# Mutations in a nanobody designed against a YcgL domain

Target, the YcgL domain-containing protein D6721_03960 from Gammaproteobacteria: MVAGAPGWPGDVRGRREAVTEPAEARLQCVVYKGRRHPDVYLYLREGAAFTCVPEGLLRALGPLEAVLHLELHPGRRLAQADVRQVLHQLRTQGYYLQLPPQKTSL

Starting design, a 117-residue nanobody (VHH): EVQLVESGGGLVQTGGSLRLSCTASGSIANFILMGWYRQVPGTQYELVAGILLGIYIVYEDSVKGRFTISRDNAKNTLYLQMNSLKPEDTGMYYCAGESGPRKKSSWGQGTQVTVSS

Folding the sequences together gives this model.
Amino acid sequence: MVAGAPGWPGDVRGRREAVTEPAEARLQCVVYKGRRHPDVYLYLREGAAFTCVPEGLLRALGPLEAVLHLELHPGRRLAQADVRQVLHQLRTQGYYLQLPPQKTSL
Amino acid sequence: EVQLVESGGGLVQTGGSLRLSCTASGSIANFILMGWYRQVPGTQYELVAGILLGIYIVYEDSVKGRFTISRDNAKNTLYLQMNSLKPEDTGMYYCAGESGPRKKSSWGQGTQVTVSS
Repeated sequence: MVAGAPGWPGDVRGRREAVTEPAEARLQCVVYKGRRHPDVYLYLREGAAFTCVPEGLLRALGPLEAVLHLELHPGRRLAQADVRQVLHQLRTQGYYLQLPPQKTSL
Repeated sequence: EVQLVESGGGLVQTGGSLRLSCTASGSIANFILMGWYRQVPGTQYELVAGILLGIYIVYEDSVKGRFTISRDNAKNTLYLQMNSLKPEDTGMYYCAGESGPRKKSSWGQGTQVTVSS
């Protein structure tokens, strides 16, 4: 019987398997907070040096404290950010800066 | 390459005010951090006030409550309103923008602020 022949009941052979996530879709990072602005978080790709972060930004945040080690993937939900944008920035620049919600954006 | 030009510096007495301006030759929207730096004599530059990602404002502790950073996107201009000036505020003030570690920072030539007792 040829797949897709007219009139046979219950043939669902047109379904495709879910696409397997690429290996590079997952990424390990460390989340830091700065003492000067404790509601701002800096994500740093695991193994990256702080030299990948603009110096003025590091100085503005003050001393950093690692608060979380995190695995990111496209299915992960983040409270204040689109995980796909976070992954993109971590891959391309080594860091991501998460700002608190702004009151004027309510 | 965006060019930055500062103005508005000068000599002022303690308790006085100045307004610094920084005019850009192009859009300032792509800077991750744009702000005002001052050079502490004999040392490195310090960030006095900055705007992160175009929306989050930061100040150095010593100027908080006295200085106000703002910008006018239509004029591609960054401002620093400096009130209640103290002799410790004396220095060369620079406007600068950072687009990322792979891109060179843009810096102005500086404007001198001198606060007399």

The site considered here spans a target loop (Arg36 to Val40), a largely helical stretch (Thr51 to Ala60), and a segment (Gln93 to Gln102) that runs through a strand into a proline-rich loop. Residues are numbered sequentially along each chain, not by an antibody scheme. All structures and binding effects are computed, and none was measured. Each variant is compared with the template, the best design up to that point.

## 1. Ile32Tyr and Glu98Gly

When introduced together, Ile32Tyr in CDR1 and Glu98Gly in CDR3 are predicted to impair binding. One adds an aromatic ring and the other removes an acidic side chain. Neither the starting design nor this variant has a reliable placement on the target, so contacts cannot explain the loss.

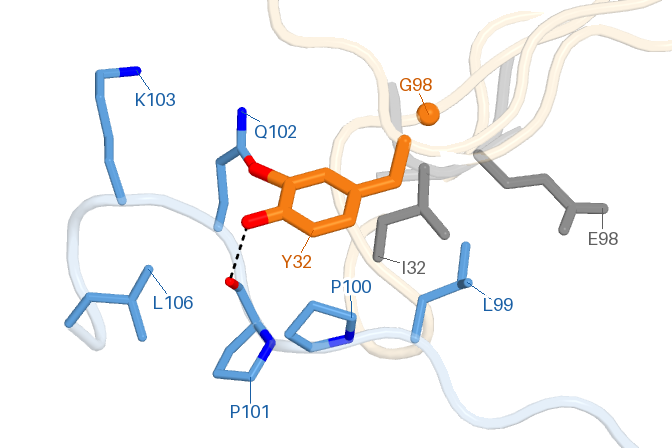
Ile32Tyr and Glu98Gly near target Leu99 to Lys103, with old side chains in gray, new ones in orange and target residues in blue. The close-ups each come from a single predicted structure, whose polar contacts are dashed; the discussion ignores those that don't recur across predictions.

## 2. Val58Glu

Val58Glu in CDR2 likely disfavors complex formation. A small hydrophobic side chain gives way to a charged one, but the binding mode remains too uncertain to suggest a cause. The starting design stays the template.

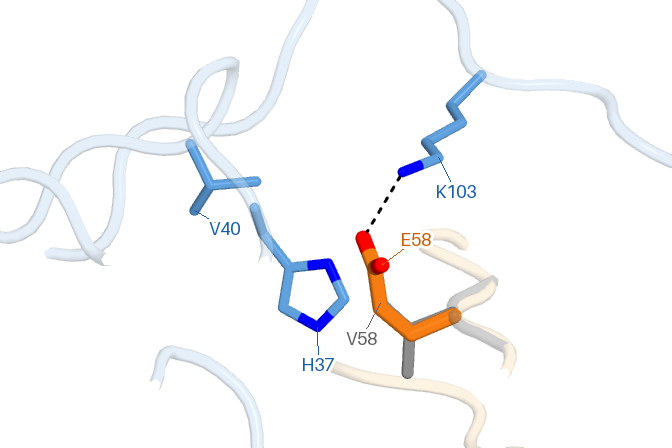
Val58Glu with target His37, Val40 and Lys103.

## 3. Leu33Asn and Arg102His

Adding Leu33Asn in CDR1 and Arg102His in CDR3 should make binding weaker. The pair makes one position polar and largely removes the charge from the other. Again the model settles on no clear complex, and both mutations are dropped.

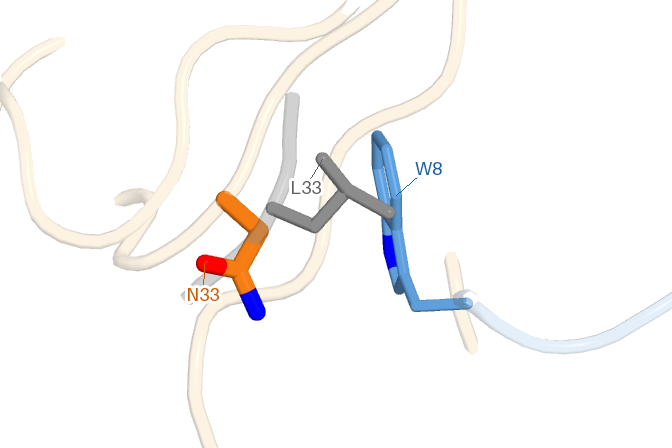
Leu33Asn with target Trp8.

## 4. Pro101Thr

What Pro101Thr in CDR3 produces is tighter predicted binding. The nanobody now adopts a defined position on the target, although Thr101 only grazes target Gln93. So slight a contact hardly explains the gain; releasing proline's backbone constraint may instead let CDR3 take a more suitable shape. This variant becomes the template.

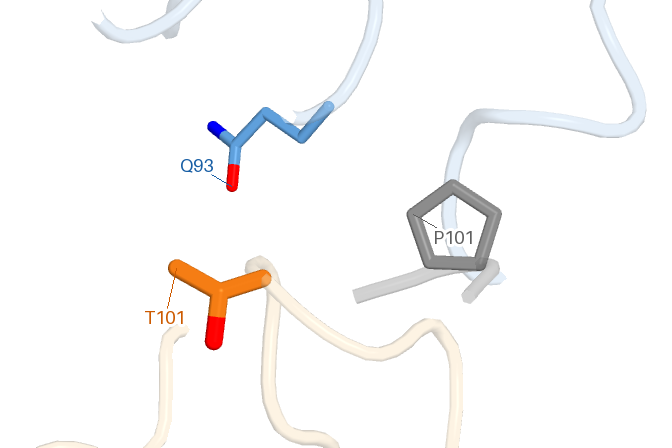
Pro101Thr with target Gln93.

## 5. Leu52Gly and Tyr59Leu

When introduced into CDR2, Leu52Gly and Tyr59Leu are predicted to impair binding severely. In the template, Leu52 rests against target Leu99 and Tyr59 just reaches target Arg36; the variant has no dependable placement. Losing a hydrophobic side chain at 52 is a plausible cause, but the two effects cannot be separated.

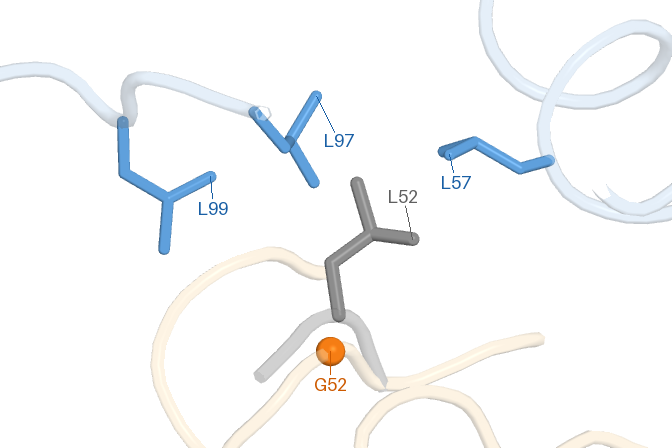
Leu52Gly with target Leu57, Leu97 and Leu99.

## 6. Leu33Val

Leu33Val in CDR1 likely leaves complex formation essentially unaffected. Valine keeps leucine's contact with target Gly56 and also meets target Leu57. Other contacts shift: binder Leu52 exchanges target Leu99 for Ala60, binder Glu98 gains a hydrogen bond to the target Glu55 backbone, and binder Ile32 loses target Tyr95 and Leu97. Gains and losses appear to cancel, and the template keeps Leu33.

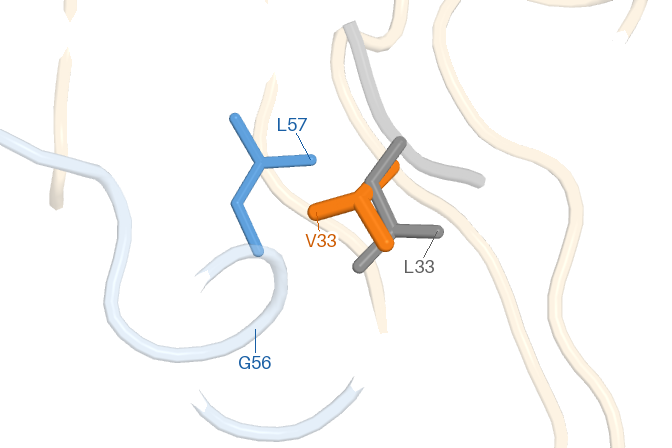
Leu33Val with target Gly56 and Leu57.

## 7. Val58Leu

Adding Val58Leu to CDR2 should make little difference to binding. Both side chains lie against target His37, which suggests room for a slightly larger aliphatic group. Binder Tyr37 gains a hydrogen bond to the target Gly56 backbone, while CDR1 loses contacts with target Gly56, Tyr95 and Leu97. The mutation is not retained.

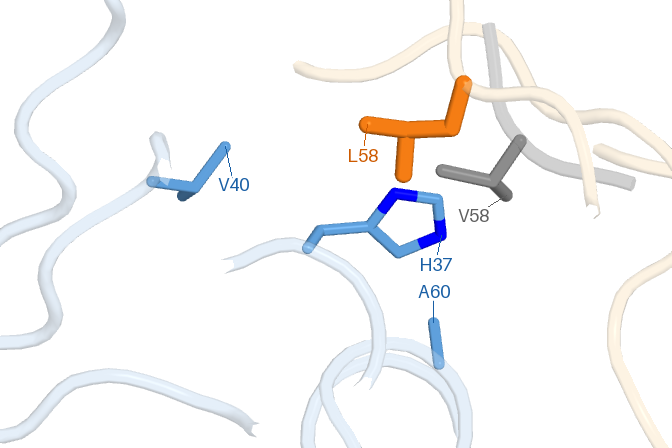
Val58Leu with target His37, Val40 and Ala60.

## 8. Leu33Pro and Leu52Ile

What Leu33Pro and Leu52Ile together produce is much weaker predicted binding. The original leucines touch target Gly56 and Leu99, respectively, whereas the variant cannot be placed with confidence. Proline restricts the backbone and isoleucine moves a side-chain branch closer to it, but this variant alone cannot show which matters.

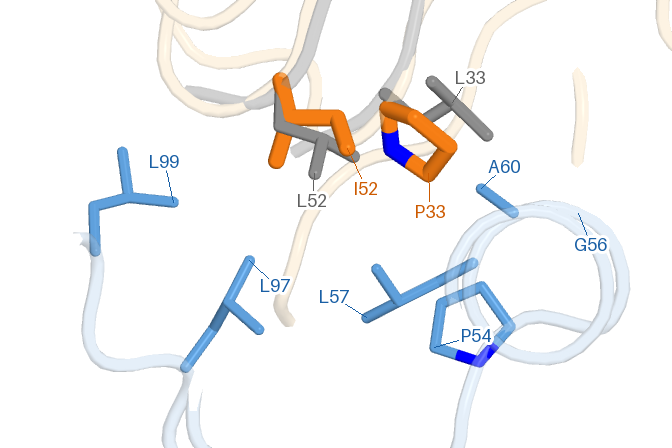
Leu33Pro and Leu52Ile with target Pro54, Gly56, Leu57, Leu97 and Leu99.

## 9. Ile32Met

When introduced into CDR1, Ile32Met has no appreciable effect on predicted binding. Isoleucine contacts target Leu57, Tyr95 and Leu97, while the more flexible methionine retains only Tyr95. Binder Glu98 loses its hydrogen bond to the target Leu57 backbone, and the backbone of binder Tyr59 gains one to target Arg36, perhaps in compensation. Ile32 stays.

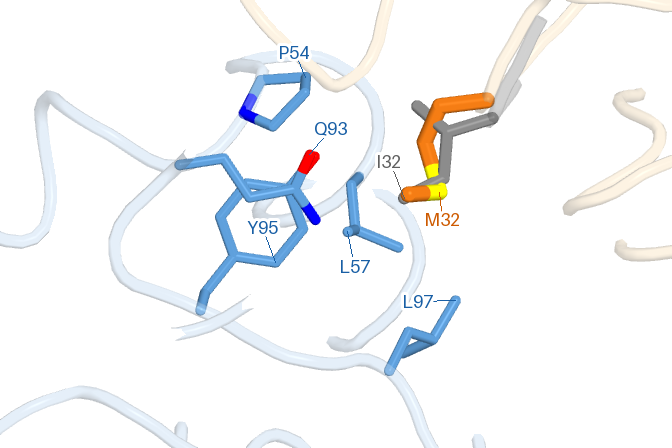
Ile32Met with target Leu57, Tyr95 and Leu97.

## 10. Leu53Phe

Leu53Phe in CDR2 likely disfavors complex formation to a large degree. Leu53 nestles against target Leu97 and Leu99, and with phenylalanine the binding mode becomes uncertain. Both residues are hydrophobic, so the ring's size or shape is the probable difficulty.

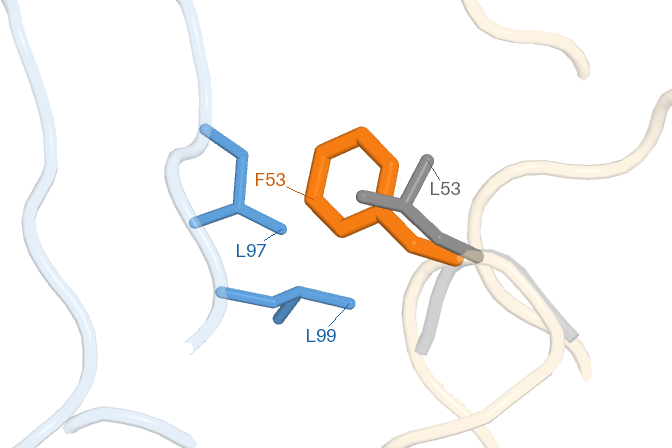
Leu53Phe with target Leu97 and Leu99.

## 11. Lys103Trp

Adding Lys103Trp to CDR3 should make binding much weaker. Binder Lys103 lies along target Cys52, and the variant has no well-defined complex. A slender, flexible side chain may fit here where a bulky indole does not, although the lost charge could also contribute.

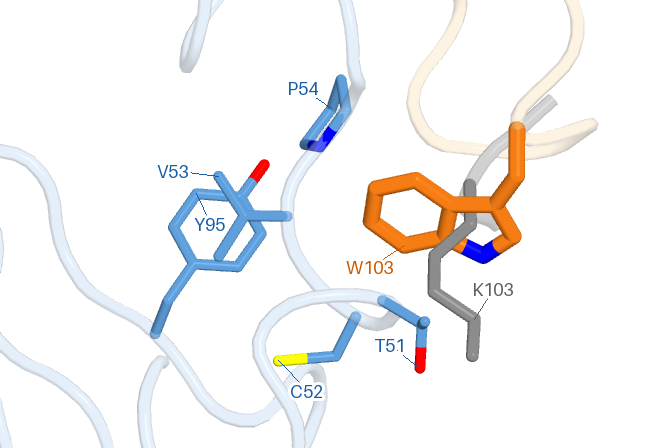
Lys103Trp with target Thr51 to Pro54 and Tyr95.

## 12. Leu53Trp and Val58His

What Leu53Trp and Val58His produce in CDR2 is far weaker predicted binding. The template's contacts, from Leu53 to target Leu97 and Leu99 and from Val58 to target His37, give way to an unresolved arrangement. The result agrees with Leu53Phe in suggesting that position 53 accommodates rings poorly, but the histidine may share responsibility.

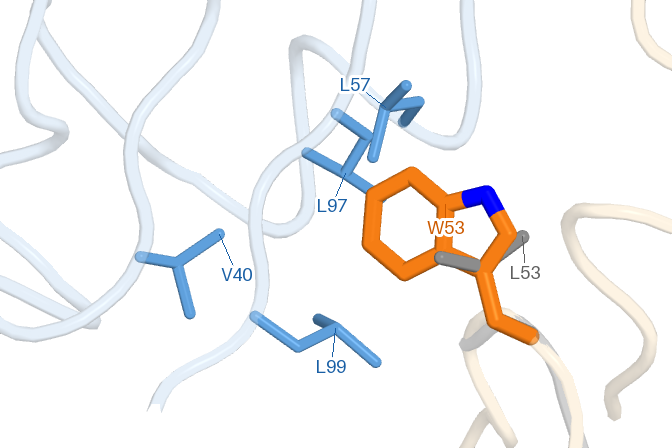
Leu53Trp with target Val40, Leu57, Leu97 and Leu99.

## 13. Tyr56His

When introduced into CDR2, Tyr56His is predicted to impair binding greatly. Tyr56 bridges two target loops, touching His37, Asp39 and Val40 in one and Leu99 and Pro100 in the other, and it hydrogen-bonds to Asp39. With histidine, no reliable placement remains. The shorter, more polar ring probably cannot both fill this space and reach the aspartate, so Tyr56 stays.

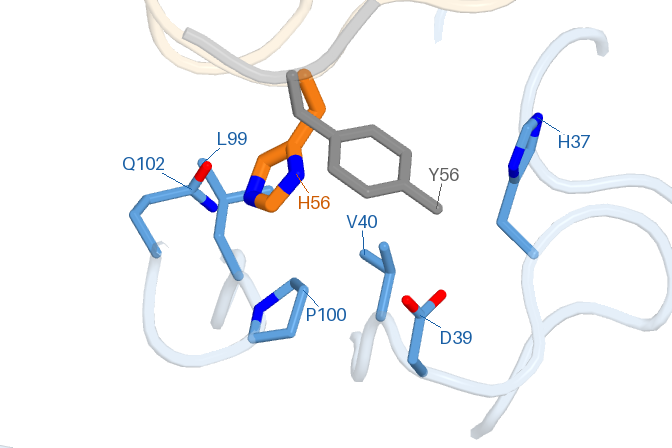
Tyr56His with target His37, Asp39, Val40, Leu99 and Pro100.

## 14. Ile55Arg

Ile55Arg in CDR2 likely favors complex formation by a wide margin. Arginine preserves isoleucine's contacts with target Leu99 and Gln102 and adds a hydrogen bond to the target Pro100 backbone. Its long aliphatic stem and terminal donors seem suited to a loop offering both nonpolar surface and a backbone carbonyl. The backbone of binder Tyr59 also bonds to target Arg36, though that bond accompanied Ile32Met without a net gain. This variant becomes the template.

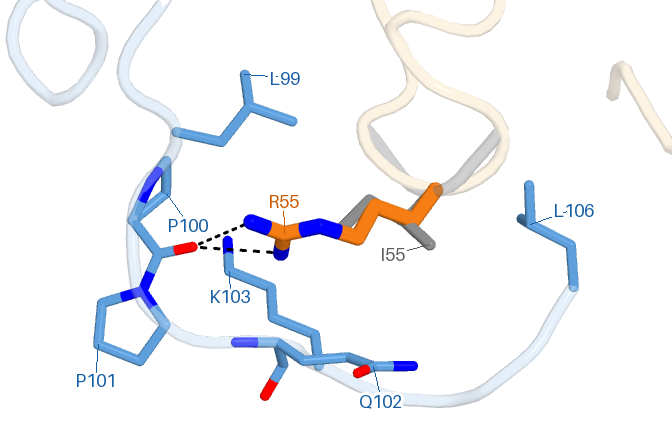
Ile55Arg with target Leu99 to Lys103.

## 15. Leu52Ile and Val58Ile

Adding Leu52Ile and Val58Ile to CDR2 should make binding tighter. Leu52 touches target Leu57, Leu97 and Leu99, whereas Ile52 touches only Leu57; position 58 stays against target His37. Binder Ile32 gains a contact with target Leu57. Meanwhile, binder Tyr45 and Tyr56 lose hydrogen bonds to target Arg59 and His37, respectively, and binder Leu47 leaves target Ala60. These mostly lost contacts do not explain the improvement, and neither mutation can be credited alone. Both enter the template.

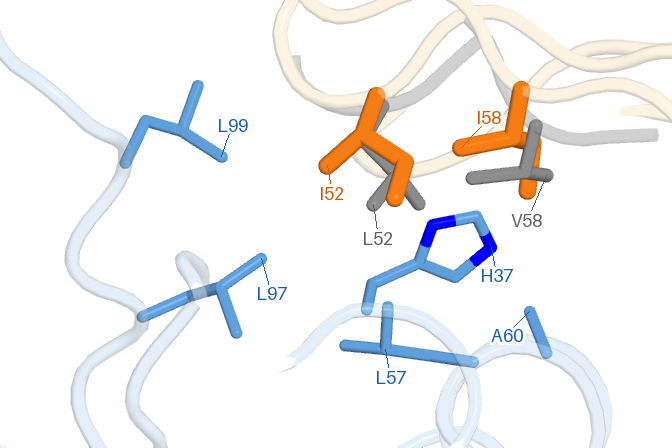
Leu52Ile and Val58Ile with target His37, Leu57, Ala60, Leu97 and Leu99.

## 16. Leu33Pro

What Leu33Pro alone produces is much weaker predicted binding. Proline keeps the contact with target Gly56 and adds target Pro54, and binder Tyr56 regains its hydrogen bond to target His37. However, binder Ile32 loses target Tyr95 and Leu97, and binder Glu98 loses its bond to the target Gly56 backbone. Leu33Val costs the same Ile32 contacts without a penalty, so proline's backbone constraint or the lost hydrogen bond may matter more. The result also points to proline as the likelier cause in variant 8. Leu33 is retained.

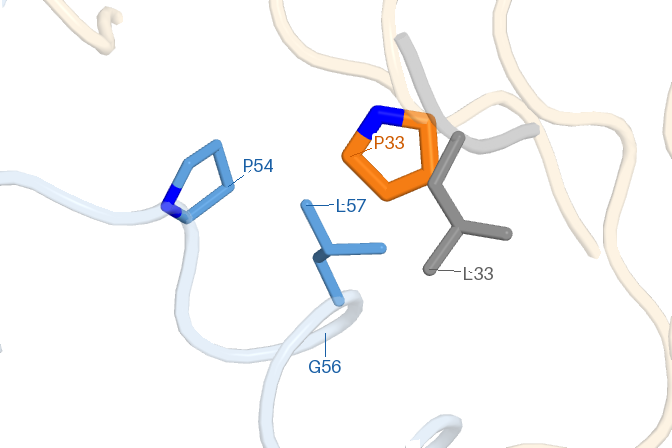
Leu33Pro with target Pro54, Gly56 and Leu57.

## The resulting design

Variant 15 is the best design, carrying Leu52Ile, Ile55Arg, Val58Ile and Pro101Thr. It is predicted to bind far better than the starting design, and its interface is modelled with confidence.

Final sequence: EVQLVESGGGLVQTGGSLRLSCTASGSIANFILMGWYRQVPGTQYELVAGIILGRYIIYEDSVKGRFTISRDNAKNTLYLQMNSLKPEDTGMYYCAGESGTRKKSSWGQGTQVTVSS

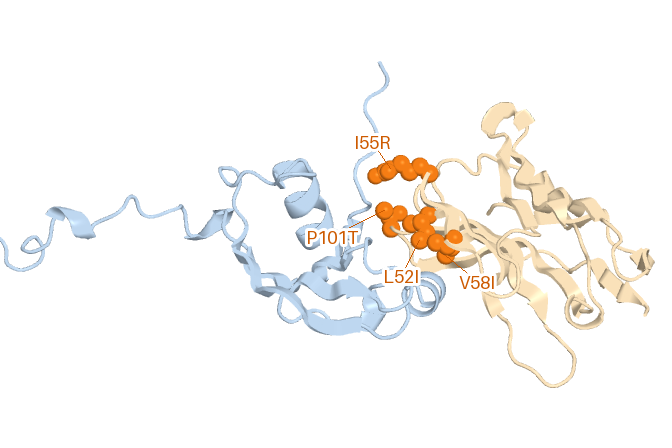
The whole final complex, with the target in pale blue, the binder in pale orange and side chains that differ from the start as orange spheres.

## What the target wants from a binder

The predictions favor aliphatic side chains over the hydrophobic patch formed by target Leu57, Tyr95, Leu97 and Leu99, supplied by binder Ile32, Ile52 and Leu53. Beside them, they favor tyrosine at 56, spanning two target loops and bonding to target Asp39, and arginine at 55, reaching the target Pro100 backbone. Aliphatic residues also suit position 33, against target Gly56, and position 58, against target His37; both tolerate modest changes in size.

In CDR3, the predictions favor threonine over proline at 101 and lysine over tryptophan at 103, beside target Cys52. Binder Glu98 bonds to the backbone of target Gly56 and Leu57, the backbone of binder Gly100 bonds to target Tyr95, and framework Glu60 forms a salt bridge with target Arg36, although no variant isolates these contributions.

The predictions argue against proline at 33, large aromatic rings at 53 or 103, and histidine at 56. With less certainty, they also disfavor glycine at 52 and glutamate at 58.